Engineer: The target is a DUF2249 domain-containing protein from unclassified Elusimicrobiota.

Target sequence: MSSARARRPAWIKEPPDVELDIREFLPGDGFCRAIMEGLDRLGPGRVLGIRTDFEPTLLYSILGAHGFEHWAGRGENGDWNLQIRRRPVV

Starting antibody Fv, with VH and VL each numbered sequentially: VH: QVQLVQSGAEVKKPGASVKVSCKVSGYGFLSQIFHWVRQAPGKGLEWMGGFLTFFGAAIYAQKFQGRVTMTEDTSTDTAYMELSSLRSEDTAVYYCATIVLDFRLGIPHTPWGRGTLVTVSS VL: QSALTQPPSASGSPGQSVTISCTGTSSDIGDYNGVSWYQQHPGKAPKLMIYEVSKRPSGVPDRFSGSKSGNTASLTVSGLQAEDEADYYCSSTDPAFITMVFGTGTKVTVL

Predicted starting complex, target first:
């Protein structure tokens, strides 16, 4: 396991509660639809895991603004593992 | 490349409604954040509201709250803006613009439609 | 909500520089980098010239530059040319890109 350059938060789950493998570019609405469907399945405490072949940095600001938090780690093959949960209510 | 094609010019009487369409081509419809902006003759740009298709969320400028509705039809990749209770001061060019959520590139693109002239006259 | 404040006009001779200010709040400009500049010729839709304070889209000449200091963003057009005569608007978006505010607009005249 050589992918974790940043500290992993305690809420990370392996395996995540919902898994998406989108390591290939999905033309048109495919990428957005896959993520929307994954986010719709998240209740409190559940974690969505996404595998991509690029770091989707624009997604981070959109997620943060809509009540989600994330963690991203890079795998040994250059793949990205993004983990997403709903921000807990204080 | 994203292209935004707007419906044609309209002439309306005071009290009527207008519904302007904005069809998206060249990139996915769900990756758009729609913004509707109008410009009265000789005046500046005025933001009317935004619609994020990804979450189905709309926010309207307070000036237009209660008179504007922004909707979509995903079967035709078309966004709509409807403005009701028209008055002569609503005469303007109505633009759709988007912020394109290109997650692979990580840089939003901001295409604009050519505008739709709405004339409100008695 | 409230428009960003721009001077109503600015002018310069060919080859000179003109700088346009855009003043807002700390949340619109000072503490945030979602500031853009648009050029609009008569009868045309606005064209994005600068985004994220200082970045140029592909195809925009490098004589267009942006900066900010405090709650004021600035657009500088150097090497002024006749085709630069247009209206210029700044804008700010929120971090989620769902709201926008525009500046009051500046008419640039090339003398």

Analyst: All structures and effects on binding here are computer predictions, not laboratory measurements.

Engineer: The first trial pairs VH F54M with VH V100K. F54, in CDR-H2, rests against target C32, I35, M36 and L39, while V100, in CDR-H3, makes no lasting contact. If I introduce both, does binding go down?

Analyst: No, predicted binding holds about steady, and the starting design remains the running best. M54 keeps target I35 and M36, and K100 stays off the target. VL A96 gains target I62 while VH F55 loses target F68. The two mutations could be neutral or could offset each other.

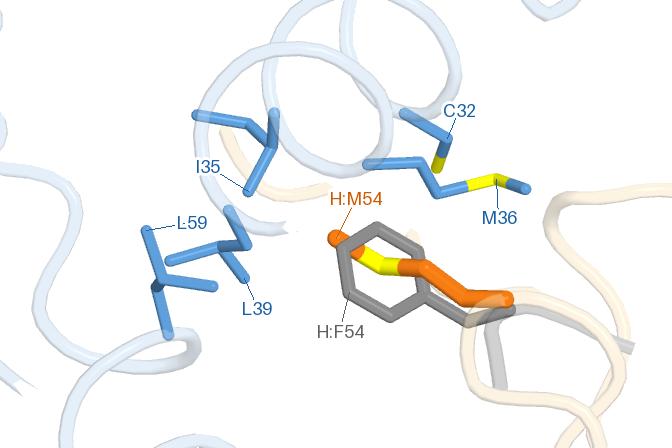
VH F54M near target C32, I35, M36, L39 and L59, with the old side chain gray, the new one orange and target residues blue. The close-ups each come from a single predicted structure, whose polar contacts are dashed; some don't hold up in repeat predictions, and the text doesn't count them.

Engineer: Is VH F54M alone, changing that same ring, expected to keep, gain or lose binding?

Analyst: It is likely to gain binding, and it becomes the running best. M54 again touches target I35 and M36. Flexible methionine may fit this hydrophobic helix face more comfortably than a rigid ring. V100K apparently cancelled that benefit.

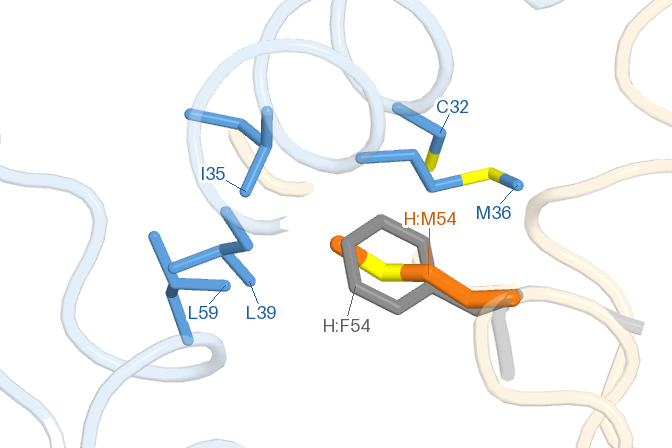
VH F54M beside target C32, I35, M36, L39 and L59.

Engineer: VH I33 has no stable target contact, and VH A57 only grazes target H66. If you tried I33V with A57S, what would you anticipate?

Analyst: A predicted improvement, so both join F54M in the running best. S57 hydrogen-bonds to target H66, VH L52 loses that histidine, and V33 stays off the target. A small hydroxyl plausibly suits this polar spot, but neither mutation is tried alone, so I cannot divide the credit.

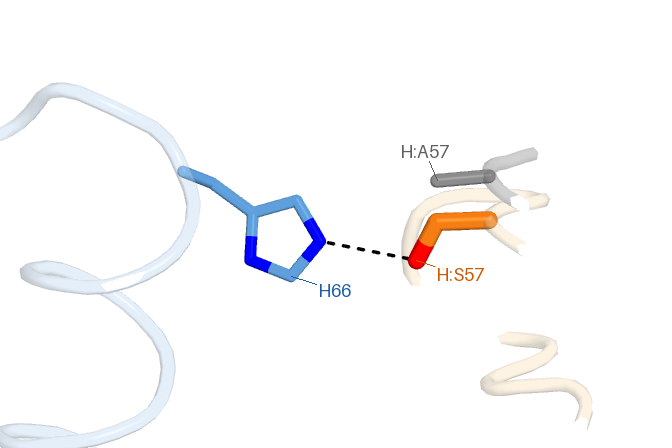
VH A57S beside target H66.

Engineer: In CDR-H1, VH G28 brushes target G28 and D29. VH L30 lies against target D29, C32 and R33, with a backbone hydrogen bond to D29. If I introduce VH G28S and L30G, does binding drop?

Analyst: Yes, predicted binding drops sharply. The variant has no reliable docked position, so I cannot describe new contacts. Removing leucine's packing or glycine's backbone freedom could each unsettle the loop.

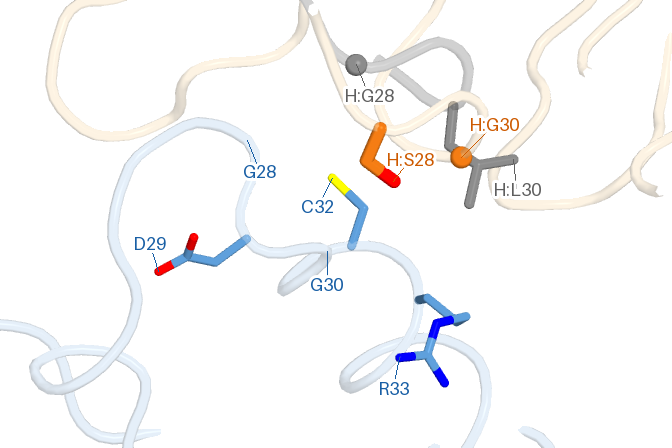
VH L30G and G28S with target G28, D29, G30, C32 and R33.

Engineer: VH F55 covers target M36, L39, I62 and H66, while VL D31 has no persistent contact. What is expected of VH F55M with VL D31G?

Analyst: It is likely to keep its binding, leaving the running best unchanged. M55 gives up target M36 but retains L39, I62 and H66, and VL G31 makes no steady contact. Methionine seems to supply enough hydrophobic bulk.

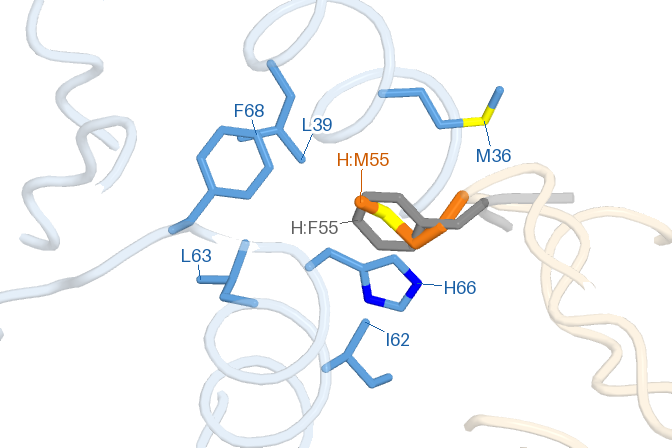
VH F55M among target M36, L39, I62, L63, H66 and F68.

Engineer: What would you anticipate if only that ring changed, with VH F55M alone?

Analyst: Essentially no predicted change, so F55 stays. M55 makes the same contacts as in the paired trial, and VH L52 picks up target I62. This position appears not to require an aromatic ring, and VL D31G seems to have mattered little.

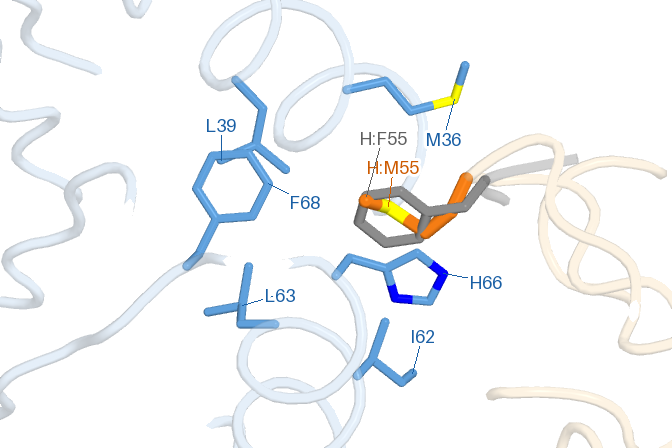
VH F55M with target M36, L39, I62, L63, H66 and F68.

Engineer: VL F97, in CDR-L3, sits against target L58 and I62. If I introduce F97P, does binding go down?

Analyst: Yes, it falls steeply in the prediction. P97 has no steady hold on the target. VH F103 loses target C32 and I62, and VH R104 loses its salt bridge to target D53. New contacts, including VH Y27 and S31 with target G28, do not compensate. Losing the ring and constraining the backbone probably shift the whole interface.

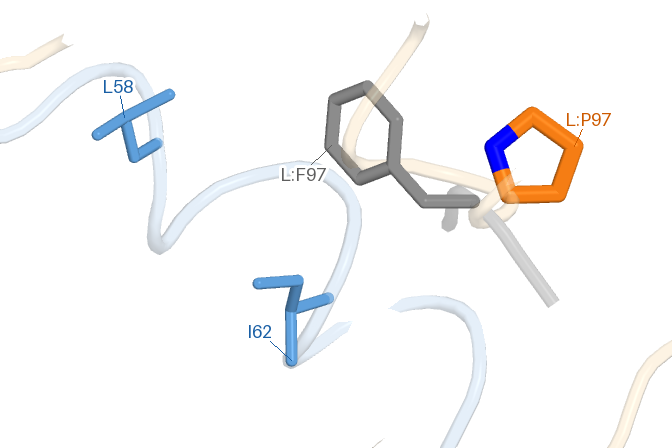
VL F97P beside target L58 and I62.

Engineer: VH I107, in CDR-H3, has no regular target contact. Is I107P expected to keep, gain or lose binding?

Analyst: It is likely to lose binding, so I107 stays. P107 reaches target L58, but VL F97 loses target I62. Proline may reshape the loop, adding a contact at its neighbor's expense.

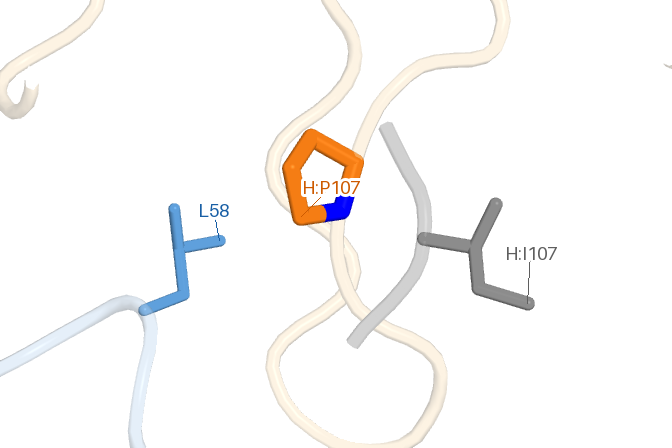
VH I107P beside target L58.

Engineer: VH G106 just skims target L58. What would you anticipate from G106S?

Analyst: A large predicted decline. S106 makes no lasting contact, and VL F97 again loses target I62, though VH Y27 gains target G28. The loop may need a backbone shape that glycine adopts easily, or lack room for a side chain.

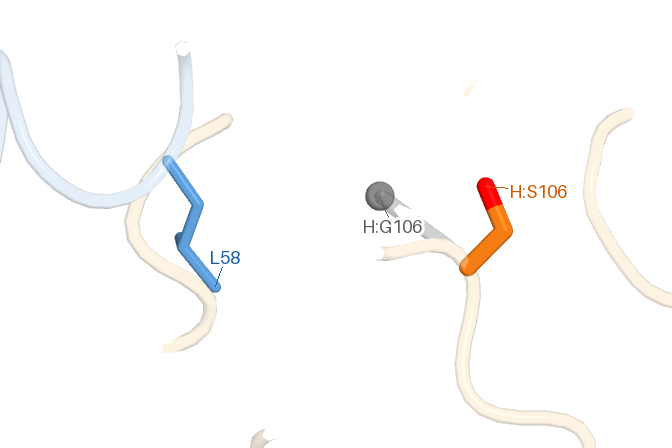
VH G106S beside target L58.

Engineer: VH V100 still makes no stable target contact. If I introduce V100K alone into the running best, does binding go down?

Analyst: Yes, predicted binding drops a long way. K100 also stays off the target, and VL F97 loses target I62. Valine may support CDR-H3 from within, where a long charged side chain fits poorly. That agrees with its apparent cancelling of the F54M gain.

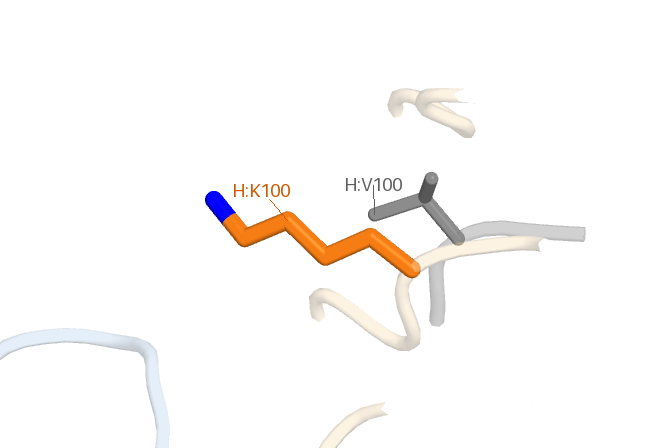
VH V100K, with no target residue close enough to draw.

Engineer: VH Q32 has no steady contact, and VL F97 touches target L58 and I62. What is expected of VH Q32L with VL F97P?

Analyst: It is likely to lose much of its binding. L32 stays off the target, and P97 touches only target I62. The VH R104 salt bridge disappears again, as do VH F103's contact with target C32 and VL A96's with target I62. This resembles F97P alone, so Q32L offers no evident rescue.

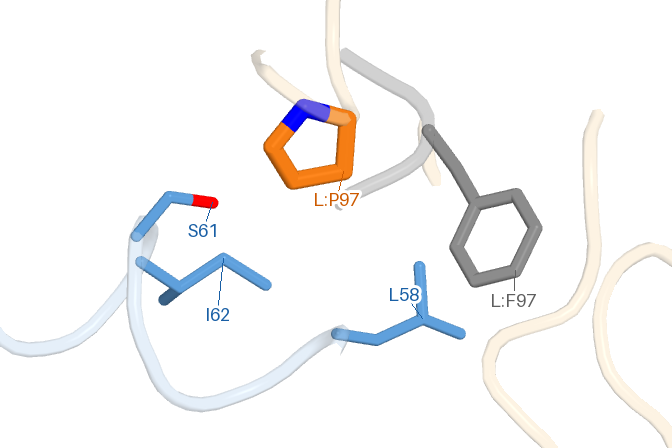
VL F97P near target L58, S61 and I62, with the old binder laid onto the new pose.

Engineer: VH G28 lightly touches target G28 and D29, and VL A96 rests on target I62. What would you anticipate from VH G28K with VL A96Q?

Analyst: A severe predicted decline, with no trustworthy pose to read contacts from. Either larger side chain could crowd the interface. Both variants that replace VH G28 dock unreliably, but each carries another mutation, so glycine's importance remains uncertain.

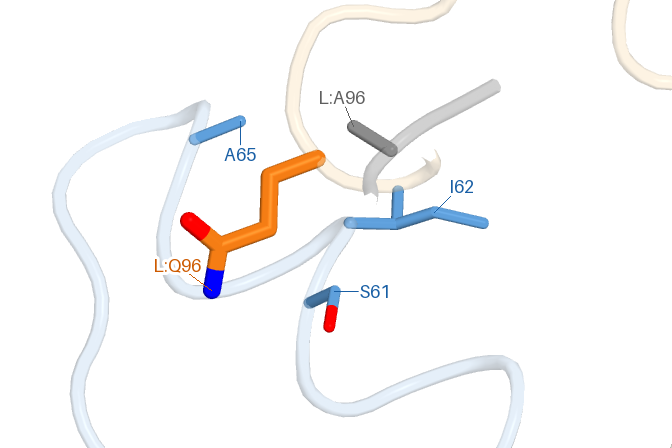
VL A96Q near target S61, I62 and A65, with the variant laid onto the earlier design's pose.

Engineer: VH F103, in CDR-H3, nestles among target F31, C32, F54, L58, L59 and I62. If I introduce F103L, does binding go down?

Analyst: Yes, it is predicted to drop heavily. L103 keeps only target C32 and L59. VH M54 loses target M36 and VL F97 loses target I62, although VH F55 gains target F68. Leucine is hydrophobic but probably too small to fill this partly aromatic pocket.

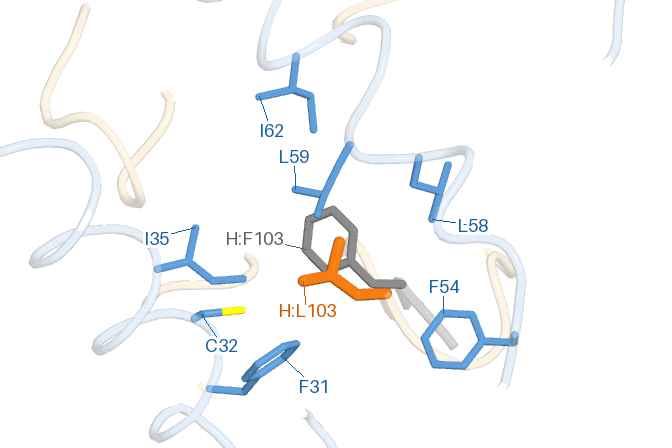
VH F103L among target F31, C32, I35, F54, L58, L59 and I62.

Engineer: VH S31 is in glancing contact with target G28, D29 and C32. Is S31D expected to keep, gain or lose binding?

Analyst: It is likely to lose a great deal. VH D31 still brushes target G28 and C32, but the backbone hydrogen bonds from VH F29 and L30 to target D29 vanish. VH D102 and R104 find new contacts at target P27 and F25 without making up the loss. Repulsion between the aspartates plausibly displaces CDR-H1.

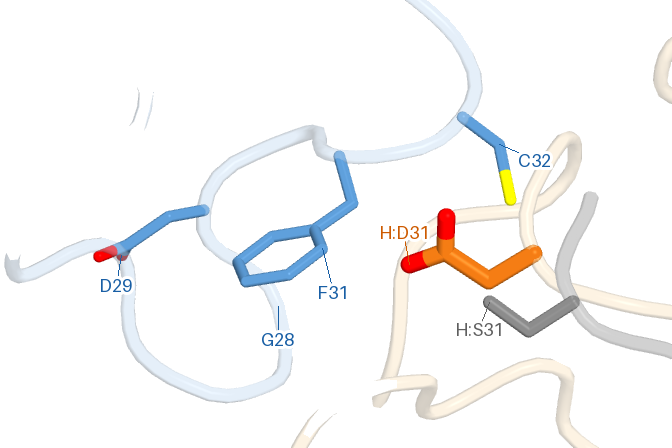
VH S31D near target G28, D29, F31 and C32.

Engineer: VH R104 forms a salt bridge with target D53 and leans on target F54. What would you anticipate from R104M?

Analyst: A large predicted decline. M104 touches target I22 instead, and VH F103 loses target I62. Methionine has length but no charge, so the missing salt bridge is the likely cause.

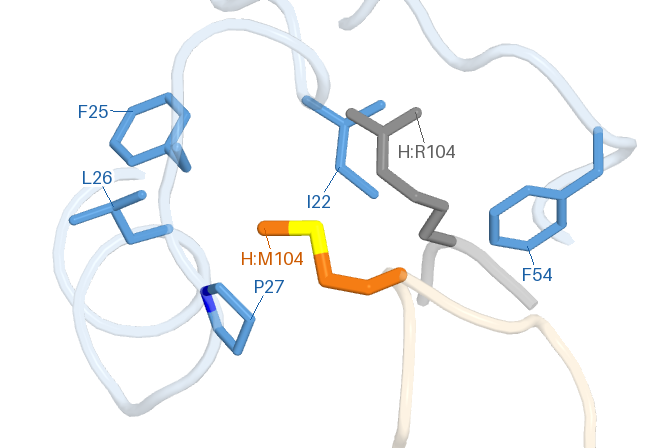
VH R104M near target I22, F25, L26, P27 and F54, with the old binder laid onto the new pose.

Engineer: VH P108 makes no sustained contact, while VL F97 lies on target L58 and I62. If I introduce VH P108L and VL F97G, does binding go down?

Analyst: Yes, predicted binding drops. Neither new residue holds onto the target. Losing the ring fits the F97P results, though P108L's share is unknown.

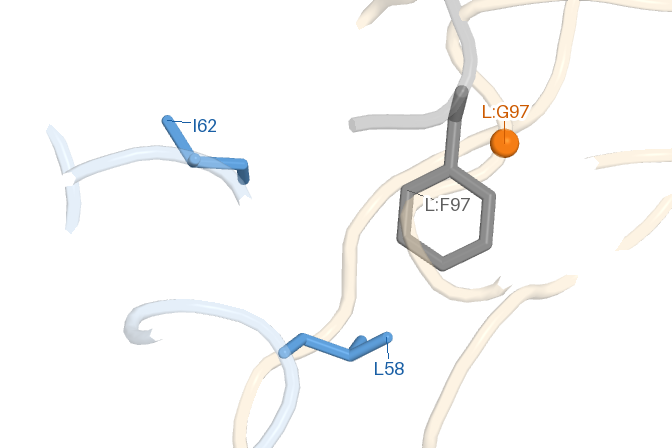
VL F97G beside target L58 and I62.

Engineer: Which design is best overall?

Analyst: The one carrying VH I33V, F54M and A57S. Its predicted binding is far better than the starting design's, with moderate confidence in the interface.

Final sequence: VH: QVQLVQSGAEVKKPGASVKVSCKVSGYGFLSQVFHWVRQAPGKGLEWMGGFLTMFGSAIYAQKFQGRVTMTEDTSTDTAYMELSSLRSEDTAVYYCATIVLDFRLGIPHTPWGRGTLVTVSS VL: QSALTQPPSASGSPGQSVTISCTGTSSDIGDYNGVSWYQQHPGKAPKLMIYEVSKRPSGVPDRFSGSKSGNTASLTVSGLQAEDEADYYCSSTDPAFITMVFGTGTKVTVL

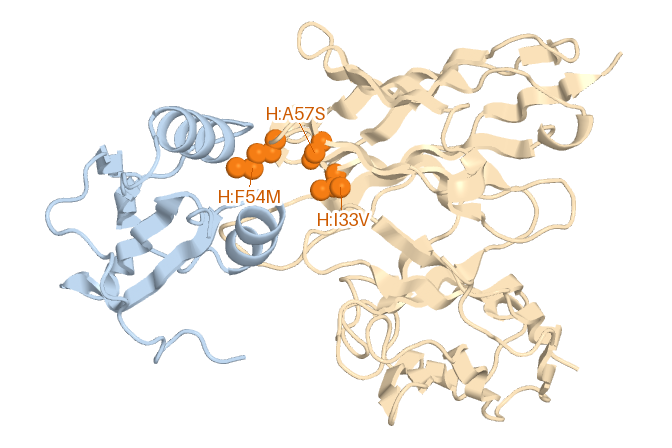
The whole final complex, with the target pale blue, the binder pale orange and side chains that differ from the start as orange spheres.

Engineer: What does this target want from a binder?

Analyst: The predictions favor hydrophobic coverage of its helices, with polar anchors around the edge. VH F103 fills the pocket around target F31 and L59, and VL F97 covers target L58 and I62; both appear to need a large ring. Methionine is favored over phenylalanine at VH 54, while either serves at VH 55.

At the rim, they favor a positive VH R104 for target D53 and the backbone of VH F29 and L30 bonded to target D29. VH S57 suits target H66, though its benefit is not separated from VH I33V.

They disfavor negative charge at VH 31, lysine at VH 100, replacing VH G106, and proline at VH 107 or VL 97. Residues with little or no target contact can still matter greatly, probably by holding the loops in shape.